# Designing a minibinder for a Rhodobacterales nickel transport protein

The target is a nickel transport protein from Rhodobacterales.

Target sequence: MKRLIALLTAAVVSSTAAVAHQLNVFAYVEDGTVVVESRFSNGNLPQLGEVSVLDAGGEALMLLPLQEDGTVRFPLDPVHADTGLLIEVRTGEGHDNYWILTPDDIARGSGS

Starting binder sequence: QPSREEQRRLLEELWNTTAKGEAEEALRELEAELAKEQGGPLSPKERRALRVRFLIAAKSAFERQA

The predicted pose of the binder on its target:
Amino acid sequence: MKRLIALLTAAVVSSTAAVAHQLNVFAYVEDGTVVVESRFSNGNLPQLGEVSVLDAGGEALMLLPLQEDGTVRFPLDPVHADTGLLIEVRTGEGHDNYWILTPDDIARGSGS
Amino acid sequence: QPSREEQRRLLEELWNTTAKGEAEEALRELEAELAKEQGGPLSPKERRALRVRFLIAAKSAFERQA
């Protein structure tokens, strides 16, 4: 009886944990710096992660490790202001997502 | 009236819930058409470049309409 309840509890927890690991990615420009913020849907921060910054032609400009607070910051090169960037975040648990930083997103962070 | 930050957040949520999936499906259709046109699948590099250009363009167009 106790063992069956424990097995059912473990199954439920496992299913819930899998759903709770959806990765949310946000990025914006602040004072010439691109700020990337990553967080799982359950509020936890990814413990491992890599951020790829791609130009509009699909070339990787940089690869950066996520910081402990789930963020990455890098200077915006103004040559990409009119074309935009794609920011991919890959965690070690197979949960990946991306943020499209558009020319309008860049302009909002550069103007005021 | 929502602040500029609130407006941006709402626009991003609208993109994620309404247009992003349609854009990704349109991208898959475009990939298939280009593969047919060139007589073979796109290379991984070609697909990555197409994906980035297409998604930036699609979201930019969505933002201009909103």
């Amino acid at each position: 009886m106790k063992r069956l309840i424990a097995l059912l509890t473990a199954a439920v927890v496992s299913s819930t944990a899998a759903v709770a690991h959806q990765l949310n990615v946000f990025a914006y420009v602040e004072d010439g710096t691109v700020v990337v913020e990553s967080r799982f849907s359950n509020g936890n921060l990814p413990q491992l992660g890599e951020v790829s910054v791609l130009d509009a032609g699909g070339e990787a400009l940089m690869l950066l490790p996520l910081q402990e607070d789930g963020t990455v910051r890098f200077p915006l090169d103004p040559v990409h202001a009119d074309t935009g960037l794609l920011i991919e975040v890959r965690t070690g648990e197979g949960h990946d997502n991306y943020w499209i930083l558009t020319p309008d997103d860049i302009a909002r962070g550069s103007g005021s | 009236q929502p602040s500029r930050e609130e407006q941006r957040r709402l626009l991003e949520e609208l993109w994620n819930t309404t247009a992003k999936g349609e854009a990704e499906e349109a991208l898959r259709e475009l990939e298939a058409e280009l593969a047919k046109e060139q007589g073979g699948p796109l290379s991984p590099k070609e697909r990555r470049a197409l994906r980035v250009r297409f998604l930036i363009a699609a979201k930019s167009a969505f933002e201009r309409q909103a």

All structures and effects on binding here are a prediction model's presumably reasonable guesses, and none has been measured.

## Around the target's Glu88 and Tyr98

What happens when E5D shortens an acid in the binder's first helix and R51K exchanges one base for another in its second?

Result: Predicted affinity increases. Binder Arg51 only grazes target Tyr98, whereas Lys51 forms a salt bridge with target Glu88. Position 5 has no lasting contact either way, so R51K is the likelier contributor, though it is not tested alone. Both edits enter the template, the best design so far, on which each new mutant is built.

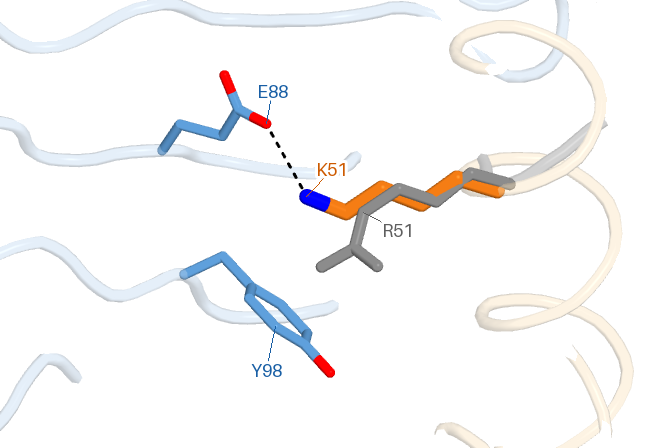
R51K beside target Glu88 and Tyr98, with the old side chain gray, the new one orange and target residues blue. Here and below, any dashes link polar atoms that lie close in one sampled model; the text counts only contacts that most of the models share.

How does the template respond to T18E and E24D, which add one acid to the first helix and shorten another?

Result: Predicted binding is weaker, and the edits are dropped. Binder Glu24 both hydrogen-bonds to target Tyr98 and rests against it. Asp24, one carbon shorter, keeps only the hydrogen bond. The lost packing may explain the decline, although Glu18 could matter without touching the target.

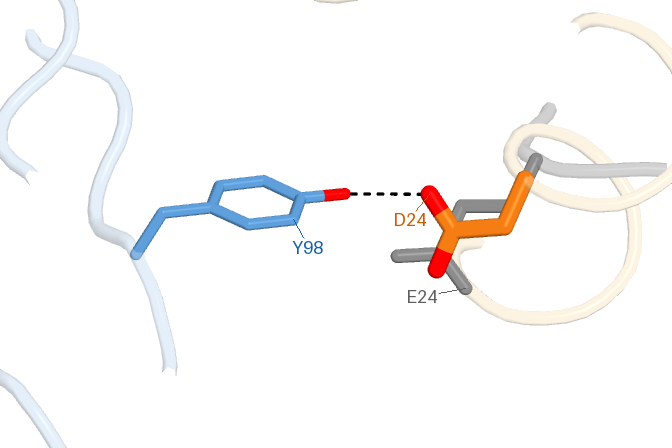
E24D next to target Tyr98.

What if the second helix takes two larger side chains, through A49R and L55Y?

Result: Computed binding goes down sharply. Binder Leu55 lies against target Leu86 and Tyr98, while Tyr55 meets Tyr98 and Ile100 in a shifted pose. Binder Arg49 presses on target Gly57, which alanine only brushed. The extra bulk plausibly unseats the helix, but either edit could be responsible.

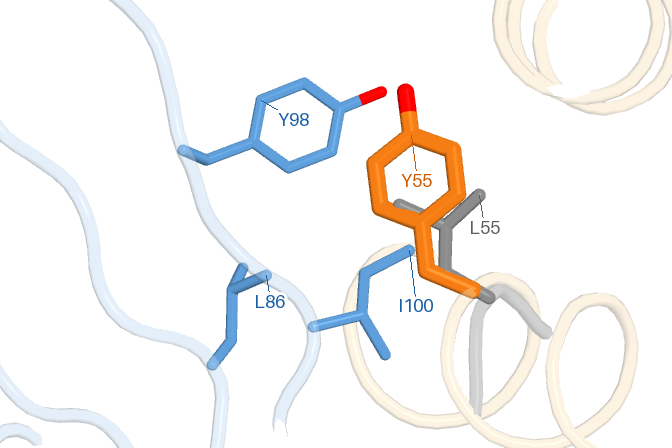
L55Y among target Leu86, Tyr98 and Ile100, with the old binder laid onto the new pose.

## From the target's Leu54 patch to its Ile100 strand

Suppose R48N and K59F replace two positive charges in the second helix with an amide and an aromatic ring. What follows?

Result: Predicted affinity decreases. Binder Lys59 hydrogen-bonds to the backbone of target Ile100, lies along Ile100 and Thr102, and forms a salt bridge with Asp105. Phenylalanine has no polar group and retains only the packing against Ile100. Binder Asn48 settles closer to target Leu54 and Gly58 as the pose moves, but the losses apparently outweigh such gains.

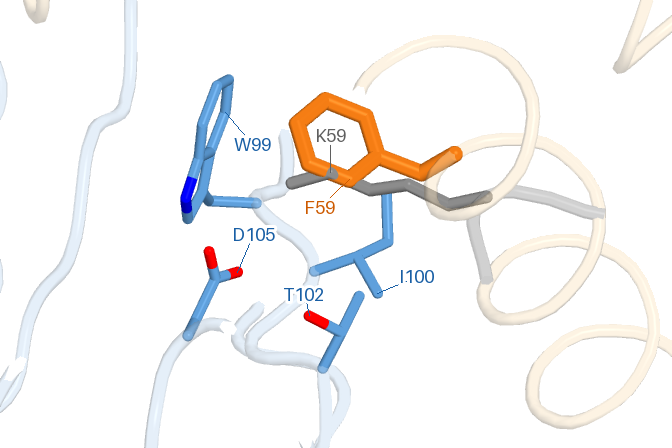
K59F with target Trp99, Ile100, Thr102 and Asp105.

What comes of one edit in each helix, K20H and V52L?

Result: This mutant's predicted binding is much weaker. In the template, binder Lys20 hydrogen-bonds to target Asn97 and touches Tyr98, while binder Val52 nestles among target Leu54, Ala56, Gly58 and Leu86. Leucine may be too long for that niche, but the mutant cannot be placed reliably, so its contacts offer no confirmation.

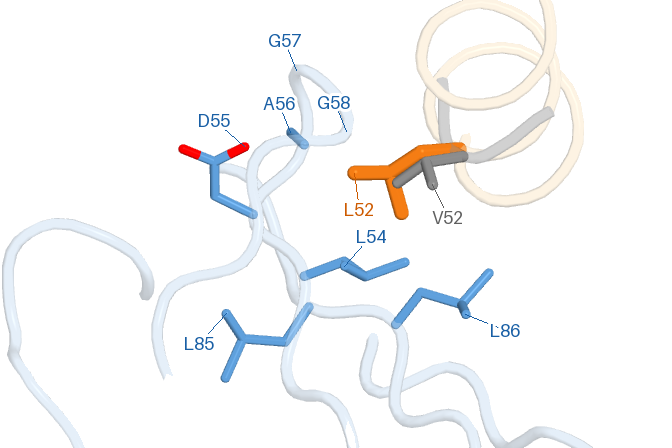
V52L laid onto the earlier pose, near target Leu54, Ala56, Gly58 and Leu86.

What happens when two lysines of the second helix give way, in K51N and K59H?

Result: Computed binding is about the same, and the template stays. Binder Asn51 loses the salt bridge to target Glu88. Binder His59 gives up lysine's polar bonds but sits against target Trp99, Ile100 and Thr102. Meanwhile, binder Arg8 leaves target Arg108 for Phe26 and Tyr28, and binder Glu12 moves away from target Asp105. New packing and less repulsion may offset the lost bonds.

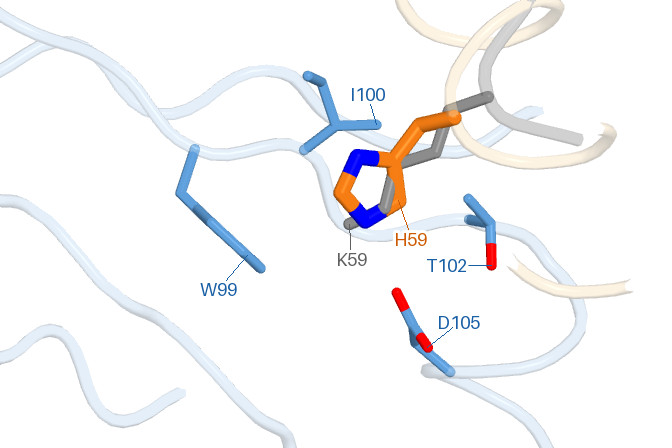
K59H beside target Trp99, Ile100, Thr102 and Asp105.

How about N16F with K59A, adding a ring to the first helix and trimming a side chain in the second?

Result: There is a large decrease in predicted affinity. Binder Asn16 only skims target Trp99, so it has little contact to lose. Alanine, however, cannot reproduce the bonds from binder Lys59 to target Ile100 and Asp105. That makes K59A the likelier cause, though no dependable pose emerges to check this.

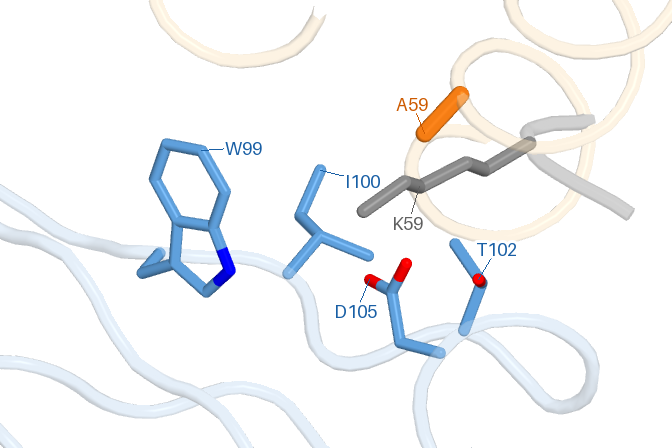
K59A with target Trp99, Ile100, Thr102 and Asp105.

What if A19M lengthens a side chain in the first helix while K51R restores the original arginine?

Result: Computed binding goes down, so Lys51 stays. Binder Arg51 keeps the salt bridge to target Glu88 here and also leans on Tyr98, while position 19 makes no stable contact before or after. These contacts do not explain the decline, and they show that the bridge is not unique to lysine.

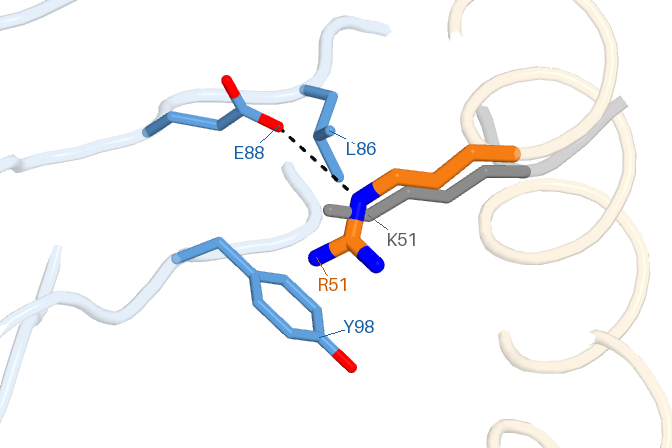
K51R near target Leu86, Glu88 and Tyr98.

## Along the target's helix from Pro103 to Arg108

What do R8Y in the first helix and S60L in the second achieve by adding an aromatic and an aliphatic side chain?

Result: Predicted binding is stronger, and both edits join the template. Binder Tyr8 keeps contact with target Arg108 without arginine's like charge. Binder Leu60 covers target Thr102, Pro103 and Asp104, a surface that serine hardly reached. The pose adjusts, and binder Arg64 gains a salt bridge to target Asp104. Charge relief, added packing and the new bridge could all contribute.

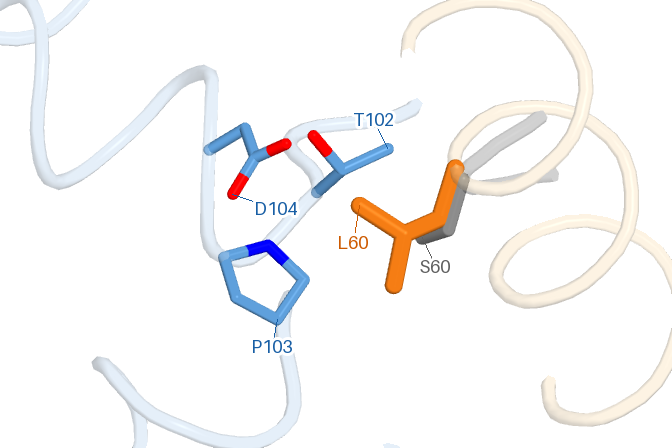
S60L against target Thr102, Pro103 and Asp104.

Does reversing a charge in the first helix with R9E make a difference?

Result: Predicted affinity is essentially unchanged, and the edit is not kept. Neither Arg9 nor Glu9 of the binder holds a steady contact with the target in this pose, which probably explains why the sign of the charge matters so little.

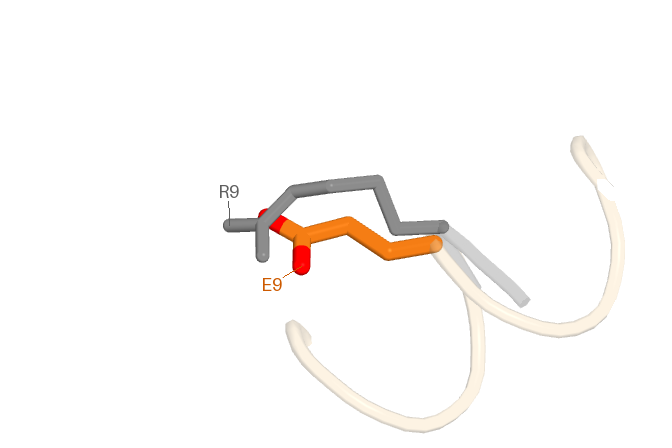
R9E, with no target residue close enough to be drawn.

What happens if Y8K and E12L put a base and a hydrophobic residue on neighbouring turns of the first helix?

Result: Computed binding goes down a long way. The pose changes, with binder Lys8 lying against target Phe26 and Tyr28, whereas tyrosine met Arg108. Binder Leu12 still touches target Trp99 and removes an acid from beside Asp105. Any relief of repulsion is apparently outweighed, perhaps by the loss of the tyrosine, but the two effects cannot be separated.

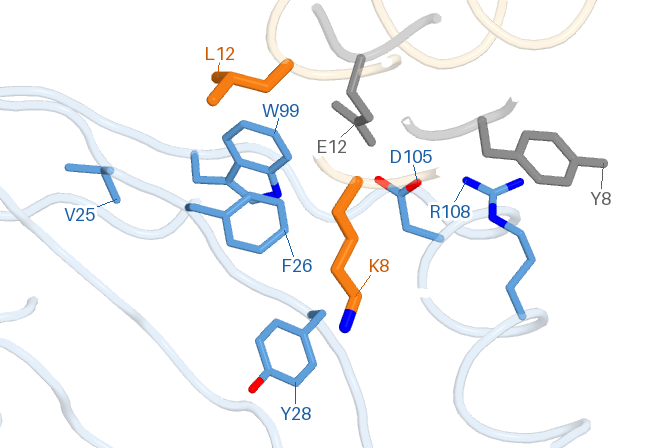
E12L and Y8K among target Phe26, Tyr28, Trp99, Asp105 and Arg108.

How does a mutant fare with W15S, removing a large ring from the first helix, and E63R, reversing a charge in the second?

Result: Predicted binding is far weaker, and no trustworthy pose is found. In the template, binder Trp15 makes only glancing contact with target Ile100, though it might support the binder's own fold. Binder Glu63 hydrogen-bonds to target Thr102 despite the nearby acids Asp104 and Asp105. Arginine looks suitable on charge alone, but losing that bond or the tryptophan may cost more.

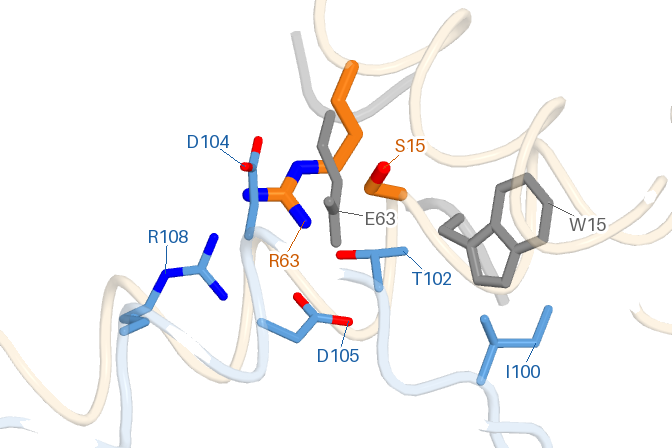
E63R and W15S laid onto the earlier pose, near target Ile100, Thr102, Asp104 and Asp105.

And what of R64E, a lone charge reversal near the end of the second helix?

Result: Predicted affinity decreases greatly. Binder Arg64 pairs with target Asp104, whereas Glu64 finds no stable partner, and binder Leu60 loses its contact with Asp104 too. Since this edit stands alone, it suggests that a positive charge here helps hold the helix end against the target's acidic patch.

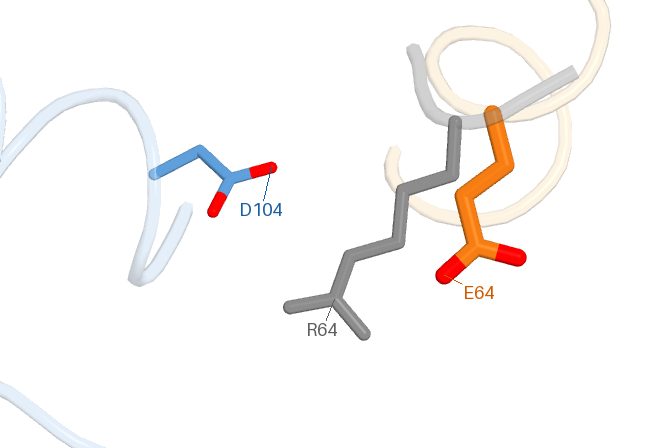
R64E near target Asp104.

What does E12Q do, turning an acid in the first helix into an amide of similar size?

Result: Predicted affinity increases greatly, and the edit enters the template. Binder Glu12 rests on target Trp99 but lies near the like charge of Asp105. Gln12 keeps the Trp99 contact, adds target Phe26 and hydrogen-bonds to Asp105, so a repulsion seems to become an attraction. The earlier Leu12 could not offer that bond.

Nearby residues respond as well. Binder Tyr8 reaches target Phe26 and hydrogen-bonds to the backbone of Ala27, and binder Arg4 bonds to the backbone of target Arg108.

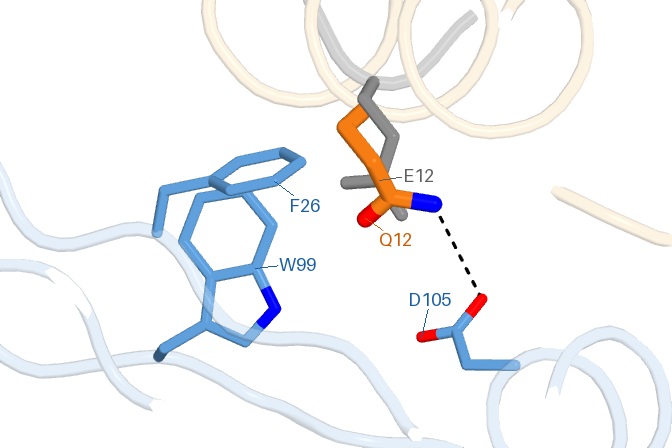
E12Q with target Phe26, Trp99 and Asp105.

## The middle of the binder's second helix

What happens when the adjacent edits V52M and R53I bring in a long, flexible side chain and a branched one?

Result: Computed binding goes down steeply. Binder Met52 keeps target Ala56 and Leu86 but trades Leu54 and Gly58 for Gly84 and Leu85. Binder Ile53 loses arginine's faint touch on target Ala56. The binder shifts, and although it gains polar contacts elsewhere, its Arg4 and Tyr8 lose their bonds to the target backbone. Together with the V52L mutant, this suggests that the niche suits compact valine.

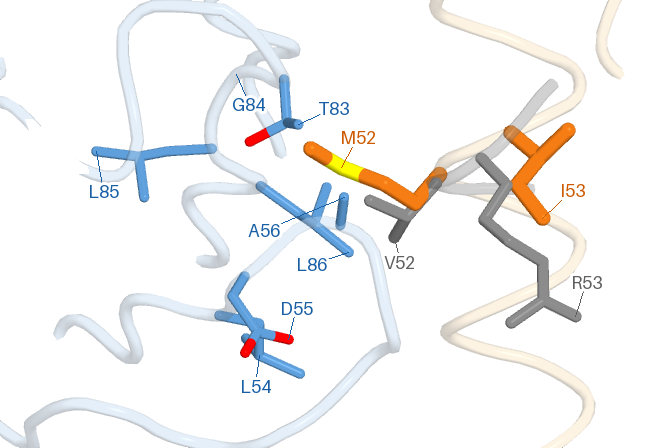
V52M and R53I beside target Leu54, Ala56, Gly84, Leu85 and Leu86.

How does K59I fare alone, putting a branched hydrocarbon in place of lysine?

Result: Predicted binding becomes much weaker, and the mutant's placement is uncertain. Isoleucine can supply neither the hydrogen bond to the target's Ile100 backbone nor the salt bridge to its Asp105. This mutant isolates binder position 59, and it suggests that hydrophobic bulk is not enough there.

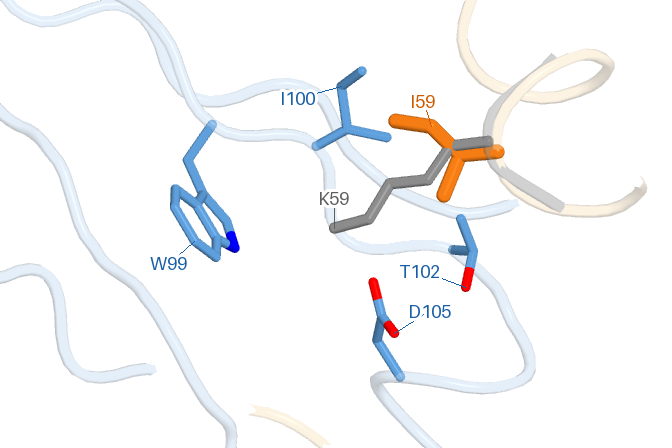
K59I laid onto the earlier pose, with target Trp99, Ile100, Thr102 and Asp105.

What about a small polar residue in each helix, through Y8N and K59T?

Result: Predicted affinity decreases sharply, with no reliable pose to inspect. In the template, binder Tyr8 spans target Phe26, Ala27, Tyr28, Asp105 and Arg108, a surface asparagine is probably too small to cover. Threonine likewise lacks the reach and charge of binder Lys59. Either loss could account for the outcome.

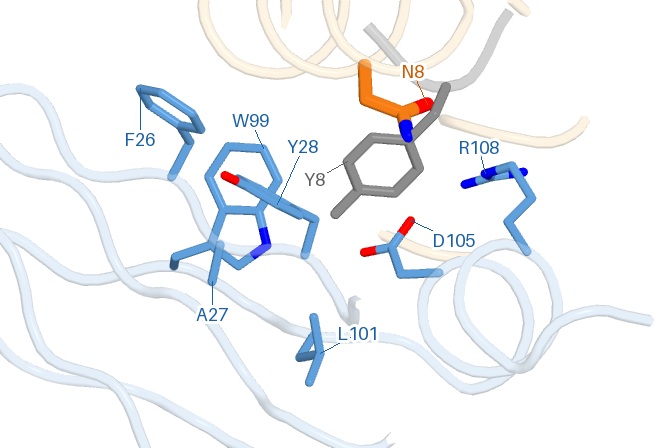
Y8N among target Phe26, Ala27, Tyr28, Asp105 and Arg108.

What follows when L55F and K59E place a ring and an acid one helical turn apart?

Result: Computed binding goes far down, and the arrangement of the complex is left in doubt. Phenylalanine may crowd the spot where binder Leu55 meets target Tyr98 and Ile100. Glutamate at 59 would also face target Asp105 with a like charge, where lysine makes a salt bridge. Neither edit is kept.

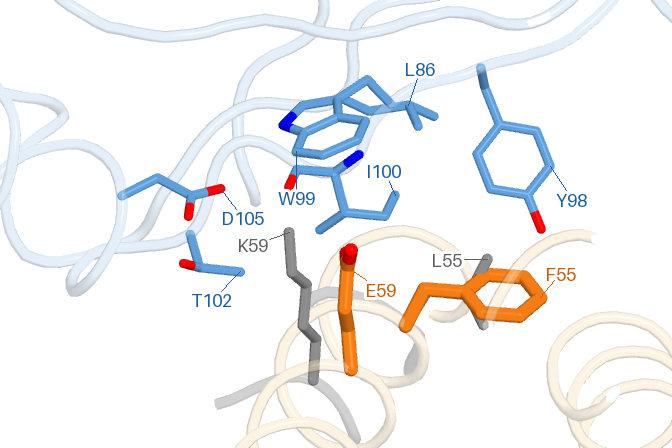
K59E and L55F near target Leu86, Tyr98, Ile100, Thr102 and Asp105.

## The whole interface

The best design is the template reached with E12Q. It carries E5D, R8Y, E12Q, R51K and S60L, and its predicted binding is far stronger than the starting design's, with a confidently modelled interface.

Final binder sequence: QPSRDEQYRLLQELWNTTAKGEAEEALRELEAELAKEQGGPLSPKERRALKVRFLIAAKLAFERQA

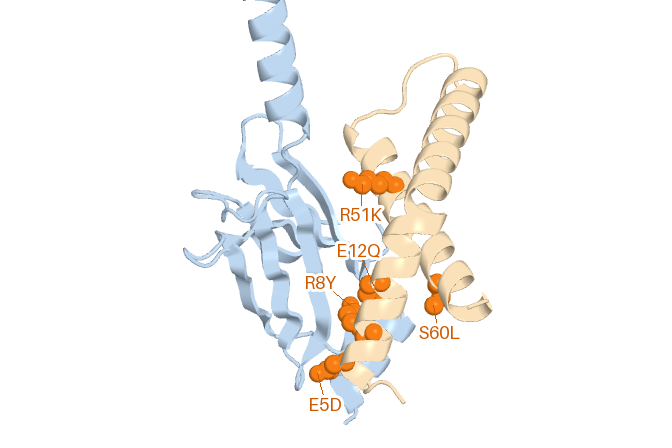
The final complex, with the target pale blue, the binder pale orange and side chains that differ from the start as orange spheres.

So what does this target want? The predictions favor a modestly sized hydrophobic core, with binder Val52, Leu55 and Ile56 covering target Leu54, Ala56, Leu86, Tyr98 and Ile100. At its edge, binder Lys20, Glu24 and Lys51 surround target Tyr98, and Lys51 also pairs with target Glu88.

Toward the target's acidic helix, they favor binder Lys59, which links the target's Ile100 backbone and Asp105, along with a hydrophobic Leu60 and a positive Arg64 facing target Asp104. On the binder's first helix, they favor an aromatic residue at 8 and a neutral hydrogen-bond donor at 12, both reaching target Phe26 and Asp105.

The predictions argue against acids at binder positions 12 and 64 and against a purely hydrophobic residue at 59, where only a histidine mutant holds level with lysine. Larger side chains at 52 or 55 and a shorter acid at 24 also look best avoided, though that evidence comes only from paired edits.